Designing a minibinder for a Neisseria phage tail assembly chaperone

A tryptophan in a loop stands out in the mostly helical site on our target, a phage tail assembly chaperone from Neisseria. The binder has 63 residues and two helices. All structures here come from a model, and all effects on binding are predictions from those structures, not measurements.

Target: MAKLTLKPDATFRHTVKIPVPGAEPADVEFEFKARGRKAMKEFTEKHKDGWTADTVLDCVQGWDLEEAFDRQNVEILLDSYPMAVFAVVNGYVEEVFNAREGN

Starting binder: MTEEEKKELKELLKELLSNIRASQEIKDELVKKGFSDEDVIKIFSPFFKVKIKLMNKILDLED

The two are predicted to dock like this:
């Protein structure tokens, strides 16, 4: 039986397709920070001028890659796969907004 | 604004949002075909910014 909690999880997991030039995208599961409506508007305003490793660290808390999740490895990911920042942040925004819109 | 006007505006914004979402499939196809990531990011970055504004406006109208 499902048990209702007064303090739902602060994160959610979602698989993002990371573009790989000349090949099929690679699937990576990220642990994203859950944000409410006001916090999400603040997040999008904070990062309005461009998405960087700081943006990823601001919305992600973990991943299912073999490497540890930390700033250095996030920077390596984004250097190796420049489209990854777009894929990750877009996936985050879509999941947060779709959960509110679609329900 | 009346409730009917809010509803009509929200539906129009959702249609625009749907069109912007479709452009992401084009982005992925360009990367797969070997276009440089820098060029693809430059082209599609503005569309994502508009998408965020539309999403926020739609949520505001649901209040």
């Amino acid at each position: 039986m499902a048990k209702l909690t007064l303090k739902p999880d602060a994160t959610f997991r979602h698989t993002v397709k990371i573009p790989v030039p000349g090949a099929e995208p690679a699937d990576v599961e990220f642990e994203f920070k859950a944000r409410g409506r006001k916090a999400m508007k603040e997040f999008t305003e904070k990062h309005k001028d461009g998405w960087t490793a700081d943006t990823v660290l601001d919305c992600v808390q973990g991943w299912d890659l073999e490497e540890a999740f930390d700033r250095q490895n996030v920077e390596i990911l984004l250097d190796s796969y420049p489209m990854a920042v777009f894929a990750v942040v877009n996936g985050y925004v879509e999941e947060v907004f779709n959960a509110r819109e679609g329900n | 604004m009346t409730e009917e006007e809010k509803k009509e505006l929200k539906e129009l914004l959702k249609e625009l949002l749907s069109n912007i979402r479709a452009s992401q499939e084009i982005k992925d196809e360009l990367v797969k075909k070997g276009f440089s990531d820098e060029d693809v990011i430059k082209i599609f970055s503005p569309f994502f910014k508009v998408k965020i504004k539309l999403m926020n406006k739609i949520l505001d109208l649901e209040d």

Each step mutates the baseline, the best binder so far, and mutations carry forward only when they yield a better predicted binder.

Problem 1. Binder Arg21 forms a salt bridge with target Glu94, Lys49 grazes target Lys48 and Asp49, Ile52 meets target Thr44 and Val93, and Leu59 meets target Phe97 and Arg100. What do R21Y, K49Q, I52Q and L59M do together?

Solution. They are predicted to impair binding, and the binder finds no reliable position. Losing a charge pair and a nonpolar contact may both contribute.

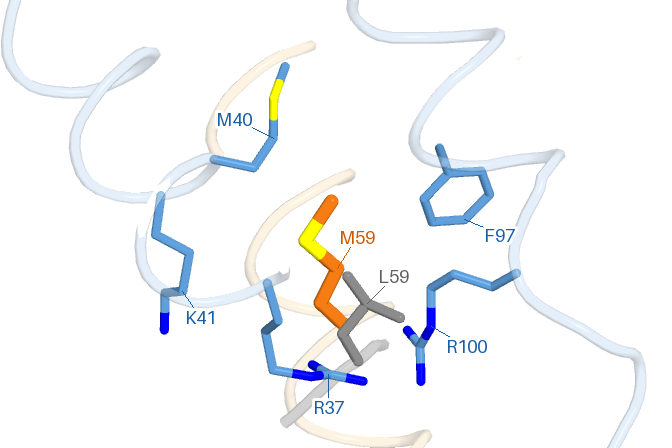
L59M, with the old side chain gray, the new one orange, and target residues including Met40, Phe97 and Arg100 blue. These views use one predicted model apiece and draw its polar contacts as dashes; a bond that most other predictions lack is treated as absent in the text.

Problem 2. In the second helix, Asp37 rests against target Pro82 and Met83, and Met55 against target Val93, Glu94 and Phe97. How do D37F and M55F fare?

Solution. The variant is a poorer predicted binder with no dependable pose. Either rigid ring could crowd its neighbours.

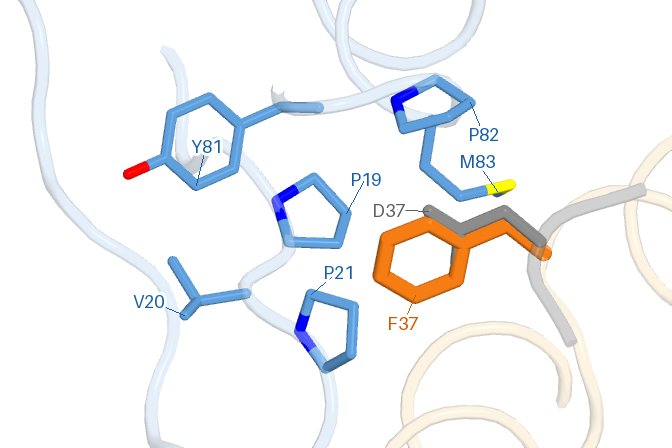
D37F, laid onto the earlier pose, near target Pro21, Pro82 and Met83.

Problem 3. Binder Lys51 hydrogen-bonds to target Asn90 and pairs with target Glu94, while Leu59 touches target Phe97 and Arg100. What follows from K51L and L59Y?

Solution. The modelled interaction gets weaker and its geometry uncertain. Leucine cannot make lysine's polar bonds, though the bulkier tyrosine may share the blame.

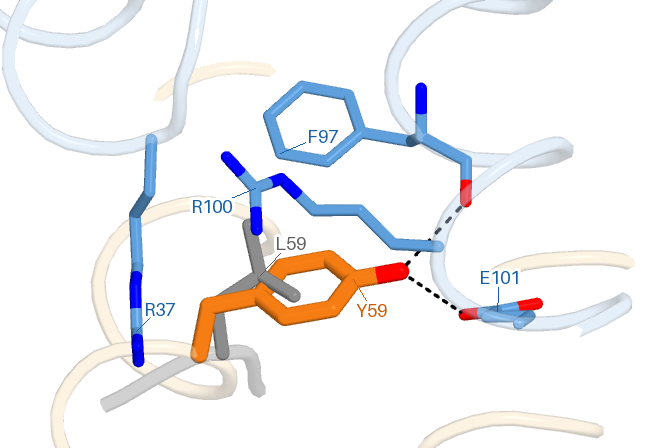
L59Y near target Arg37, Phe97 and Arg100.

Problem 4. Arg21, in the first helix, pairs with target Glu94. What does R21F do alone?

Solution. It is predicted to impair binding, leaving no trustworthy contacts to inspect. A flexible, positive side chain probably suits this acidic patch better than a neutral ring.

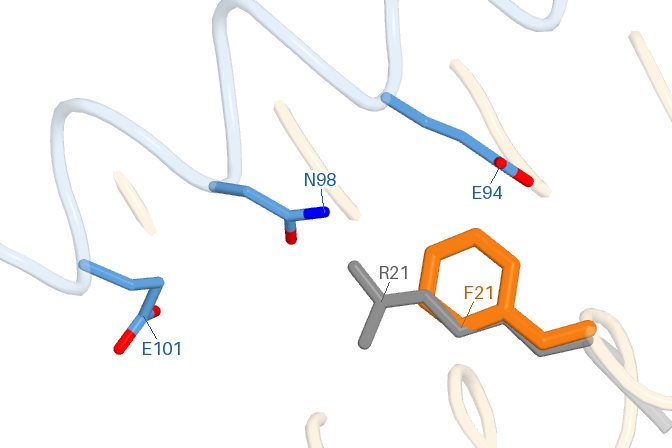
R21F near target Glu94, Asn98 and Glu101.

Problem 5. Phe48, in the second helix, nestles against target Trp51, Phe86 and Asn90. What happens with F48W?

Solution. Predicted binding is about the same, so Phe48 stays. The larger ring meets target Met83 and Phe86, apparently trading one set of contacts for a comparable one.

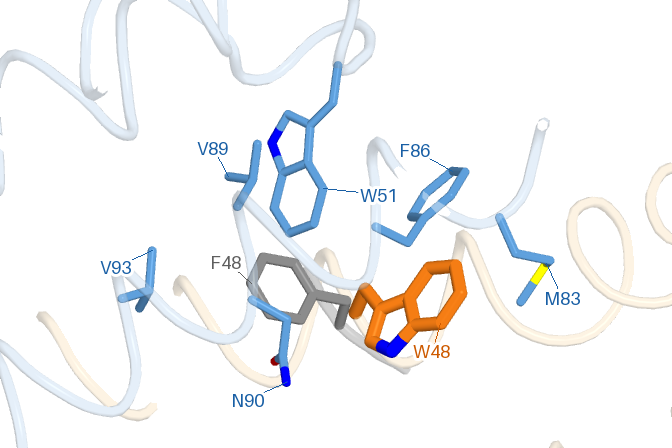
F48W among target Trp51, Met83, Phe86 and Asn90.

Problem 6. Binder Arg21 and Lys32 pair with target Glu94 and Glu24 respectively, Gln24 brushes target Asn90, and Phe48 meets target Trp51, Phe86 and Asn90. What about R21N, Q24N, K32G and F48H?

Solution. This is a poorer predicted binder, without a settled pose. Replacing Arg21 is a plausible cause, given step 4, as is the more polar ring at position 48.

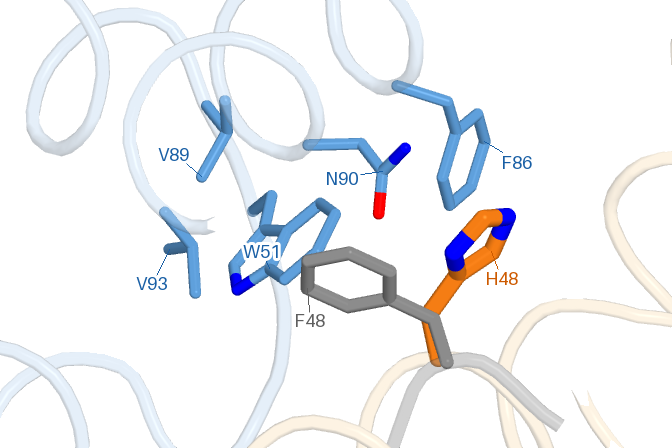
F48H near target Trp51, Phe86 and Asn90.

Problem 7. Leu17, in the first helix, has no lasting contact with the target. What does L17E change?

Solution. The modelled interaction holds level, and the baseline stands. Glu17 finds no steady partner either. Elsewhere, binder Leu16, Leu59 and Glu62 gain contacts with target Phe97, Arg37 and Arg100 respectively, while Arg21 loses target Glu94 and Lys27 loses target Met83. These changes may cancel out.

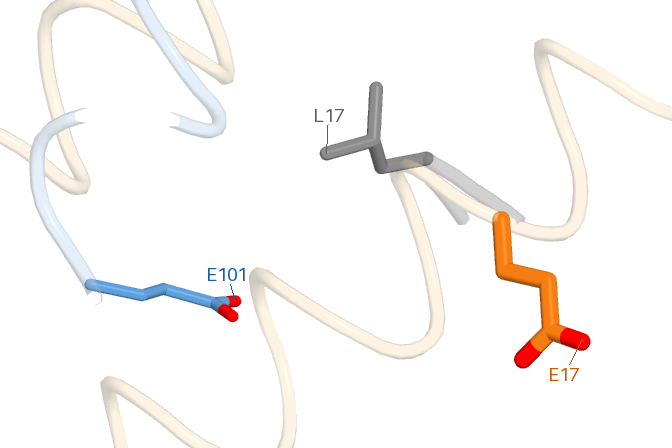
L17E near target Glu101.

Problem 8. Binder Lys32 pairs with target Glu24, Asp37 and Ile41 lie on target Pro82 and Met83, and Asn56 touches target Lys41. How do K32R, D37E, I41E and N56Q fare?

Solution. They are predicted to impair binding, and no clear placement emerges. Three mutations are conservative, so suspicion falls on I41E, which brings charge to a nonpolar patch.

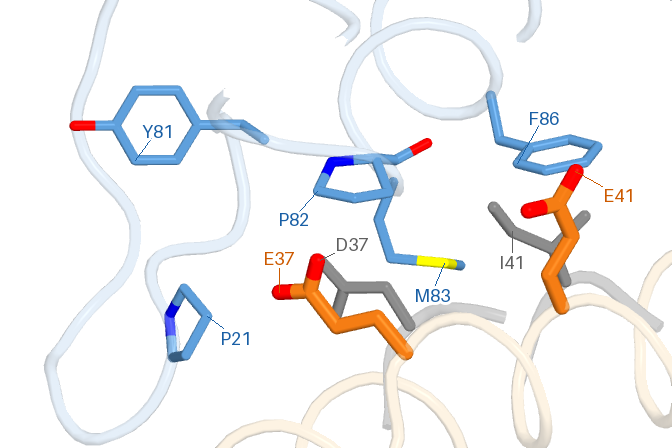
D37E and I41E near target Pro82, Met83 and Phe86.

Problem 9. Binder Lys14 skims target Glu101, Arg21 pairs with target Glu94, Phe44 has no steady partner, and Lys49 skims target Lys48 and Asp49. What comes of K14R, R21Y, F44Y and K49H?

Solution. The modelled interaction gets weaker, and the pose is unreliable. Losing Arg21 could again be enough, although its effect is not separated here.

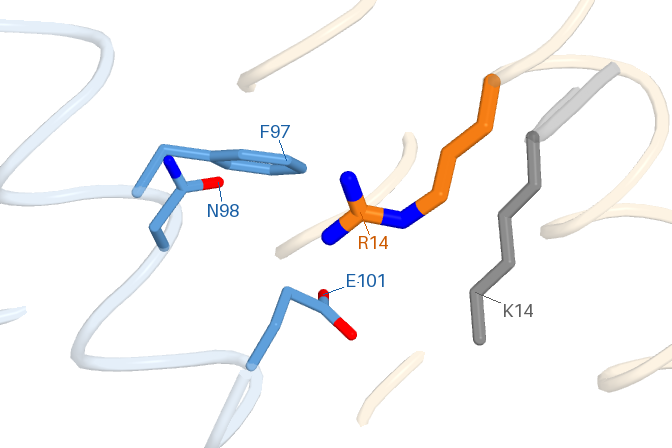
K14R near target Phe97, Asn98 and Glu101.

Problem 10. Ile41, in the second helix, covers target Pro82 and Met83. What does I41L do?

Solution. Predicted binding hardly moves, and Ile41 stays. Leucine keeps only the contact with target Met83, which suggests that touching Pro82 from here is dispensable.

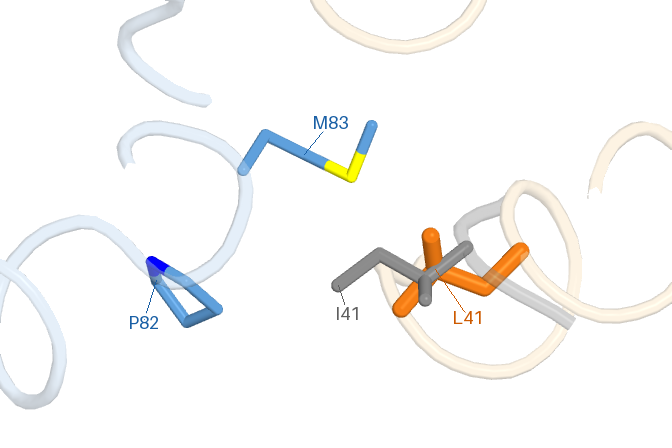
I41L beside target Pro82 and Met83.

Problem 11. Farther along that helix, Asn56 leans on target Lys41. What is the effect of N56W?

Solution. The variant is an equivalent predicted binder and is not kept. Tryptophan spreads over target Arg37, Met40 and Lys41 and hydrogen-bonds to target Thr44. These added contacts do not explain the flat result.

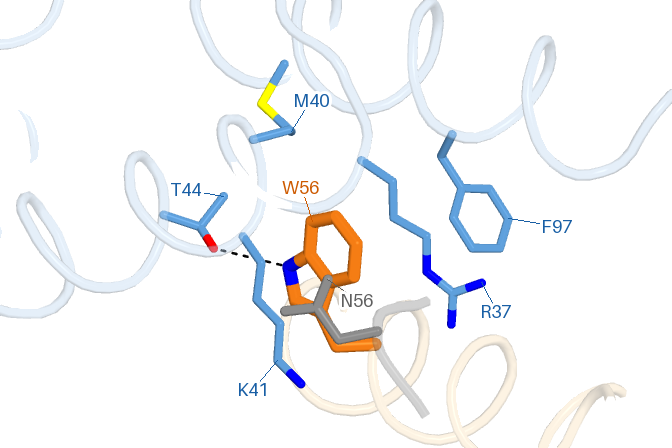
N56W with target Arg37, Met40, Lys41 and Thr44.

Problem 12. Return to binder Ile41, on target Pro82 and Met83. How does I41V compare?

Solution. The modelled interaction is about as strong, so the baseline remains. Valine touches target Met83 and Phe86. The position seems to accept aliphatic side chains of several shapes.

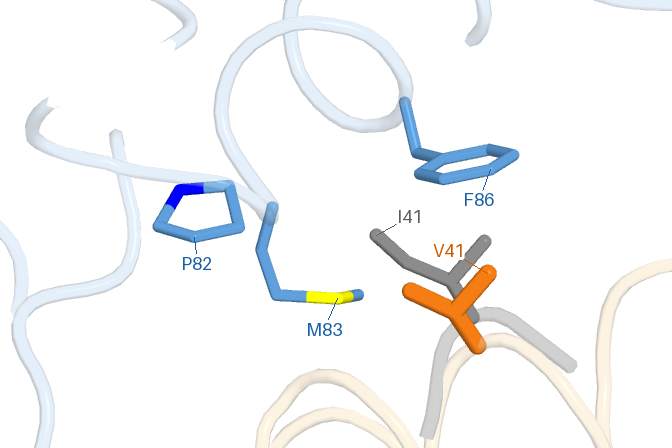
I41V beside target Pro82, Met83 and Phe86.

Problem 13. Gln24, in the first helix, only just reaches target Asn90. What does Q24L do?

Solution. It is predicted to improve binding and enters the baseline. Leu24 has no lasting target contact, so its contacts offer no explanation. Leucine's preference for helices might help.

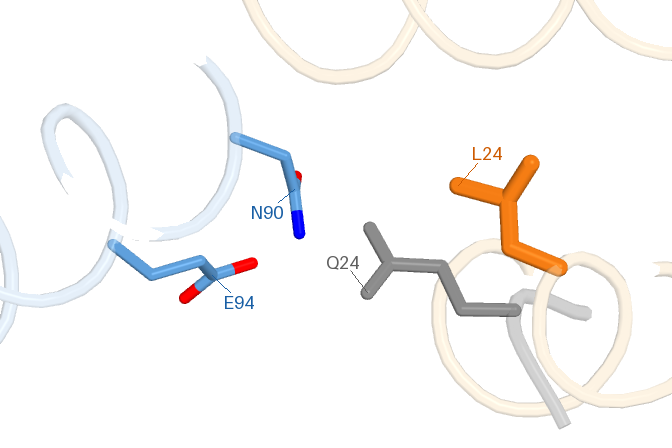
Q24L near target Asn90 and Glu94.

Problem 14. Binder Glu15, Leu24 and Phe44 lack steady target partners, while Lys32 pairs with target Glu24. What follows from E15A, K32G, F44Q and the reversal L24Q?

Solution. This is a better predicted binder and becomes the baseline. Gln24 again brushes target Asn90, and the other new residues make no steady target contact. The pose shifts, however: binder Leu13 gains target Phe97 and Glu101, and Leu16 also gains target Phe97. Binder Leu17 leaves that ring, and Lys14 and Arg21 lose salt bridges to target Glu101 and Glu94 respectively. The new seating may account for the gain, but no single mutation can be credited.

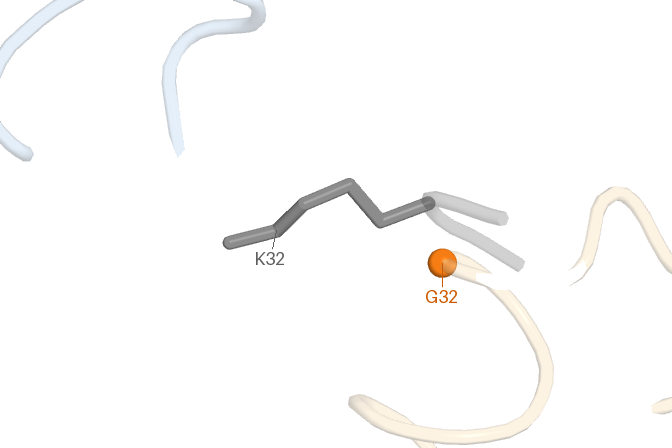
K32G, with the old binder laid onto the new pose and no target residue close enough to draw.

Problem 15. Binder Leu13 now lies on target Phe97 and Glu101, and Gln24 grazes target Asn90. What do L13I and Q24E bring?

Solution. The modelled interaction gets stronger, and both mutations join the baseline. Ile13 meets target Arg100 and Glu101, binder Glu24 touches and hydrogen-bonds to target Asn90, and Arg21 regains its salt bridge with target Glu94. Glutamate is a good acceptor for an asparagine amide, which may help, but either mutation could be responsible.

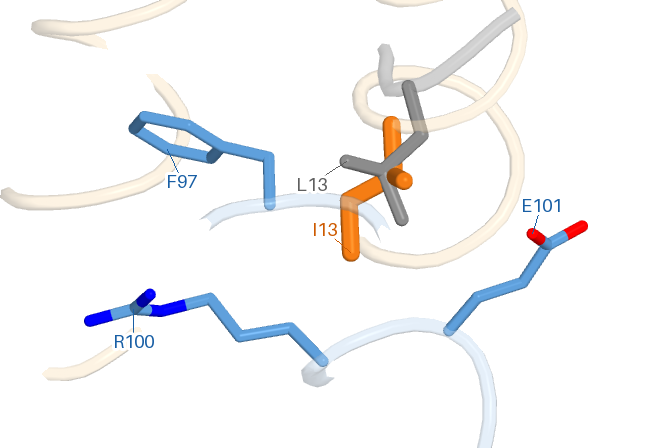
L13I near target Phe97, Arg100 and Glu101.

Problem 16. Binder Phe48 now rests on target Lys48, Gly50 and Trp51, Met55 on target Thr44, Val93 and Phe97, and Ile58 on target Phe97. The terminal Asp63 pairs with target Arg37 and Lys41. What about F48K, M55K, I58W and D63W?

Solution. The result is a far poorer predicted binder with no credible pose. Charging two nonpolar contact positions, adding bulk and removing an acidic side chain could each contribute.

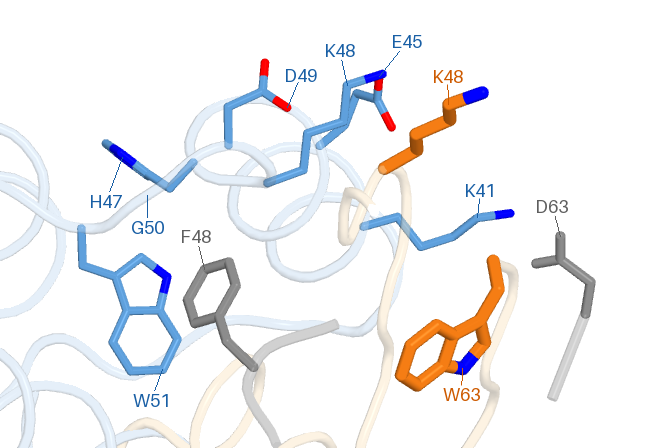
F48K and D63W, laid onto the earlier pose, near target Lys41, Lys48, Gly50 and Trp51.

Problem 17. Binder Ile41 now touches just Met83 on the target. What does I41D do?

Solution. It is predicted to impair binding severely, and the binder cannot be placed with confidence. Since leucine and valine are tolerated in the starting design, the likely cause is the cost of pulling a charge out of water against methionine. Step 8 fits that reading.

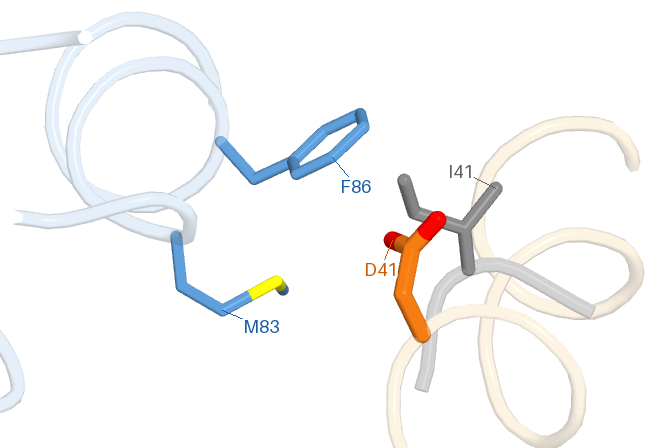
I41D beside target Met83 and Phe86.

Problem 18. Binder Ile13 contacts target Arg100 and Glu101, and Ile20 contacts target Asn90, Val93 and Glu94. Phe48 lies on the target's Trp51 loop, and Asn56 skims target Thr44. How do I13A, I20V, F48H and N56I fare?

Solution. The modelled interaction gets much weaker, with no reliable arrangement. Smaller side chains at positions 13 and 20 and a more polar ring at 48 probably erode packing, though their shares are unknown.

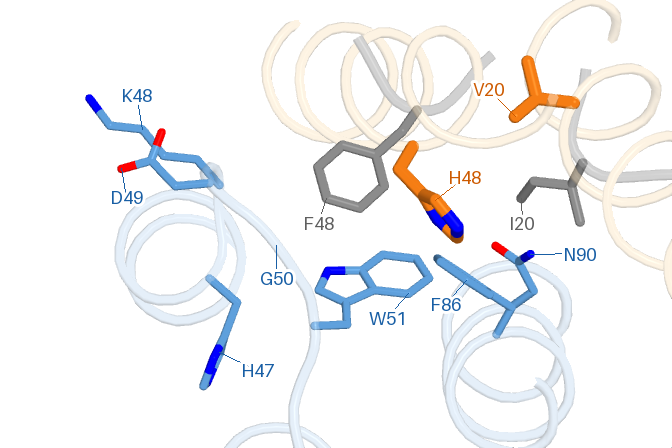
F48H and I20V, laid onto the earlier pose, near target Trp51, Phe86 and Asn90.

The best design comes from step 15. It carries L13I, E15A, Q24E, K32G and F44Q, has a confidently modelled interface, and is a far better predicted binder than the start.

Final binder: MTEEEKKELKELIKALLSNIRASEEIKDELVGKGFSDEDVIKIQSPFFKVKIKLMNKILDLED

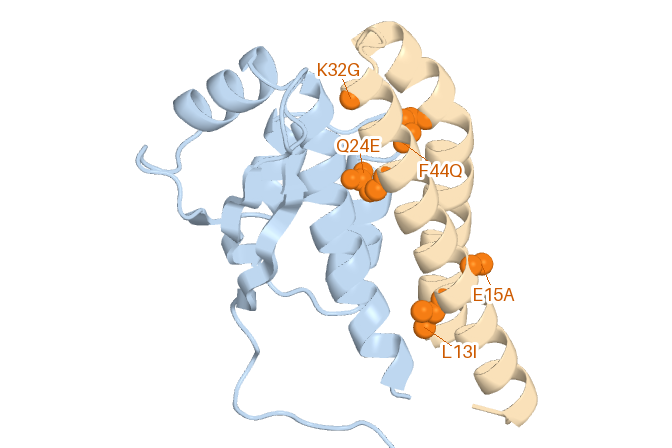
The final complex, with the target pale blue, the binder pale orange, and side chains that differ from the start as orange spheres.

For this target, the predictions favor a nonpolar binder face bordered by matching polar groups. Binder position 41 needs an aliphatic side chain against target Met83, and position 48 suits a large aromatic ring, with phenylalanine lying by target Trp51. Binder Leu16, Met55, Ile58 and Leu59 surround target Phe97, while Ile13 and Ile20 extend the packing along the same target helix. Around this face, the favored design has Arg21 opposite target Glu94, Glu24 and Lys51 hydrogen-bonded to target Asn90, and acidic residues at 60, 62 and 63 facing target Arg37, Lys41 and Arg100.

The predictions argue most directly against a negative charge at binder position 41 and against replacing Arg21 with a neutral ring. Combined mutations also caution against polar or charged residues at 48, 52 and 55. Extra bulk alone, as with tryptophan at 48 or 56, brings no predicted gain.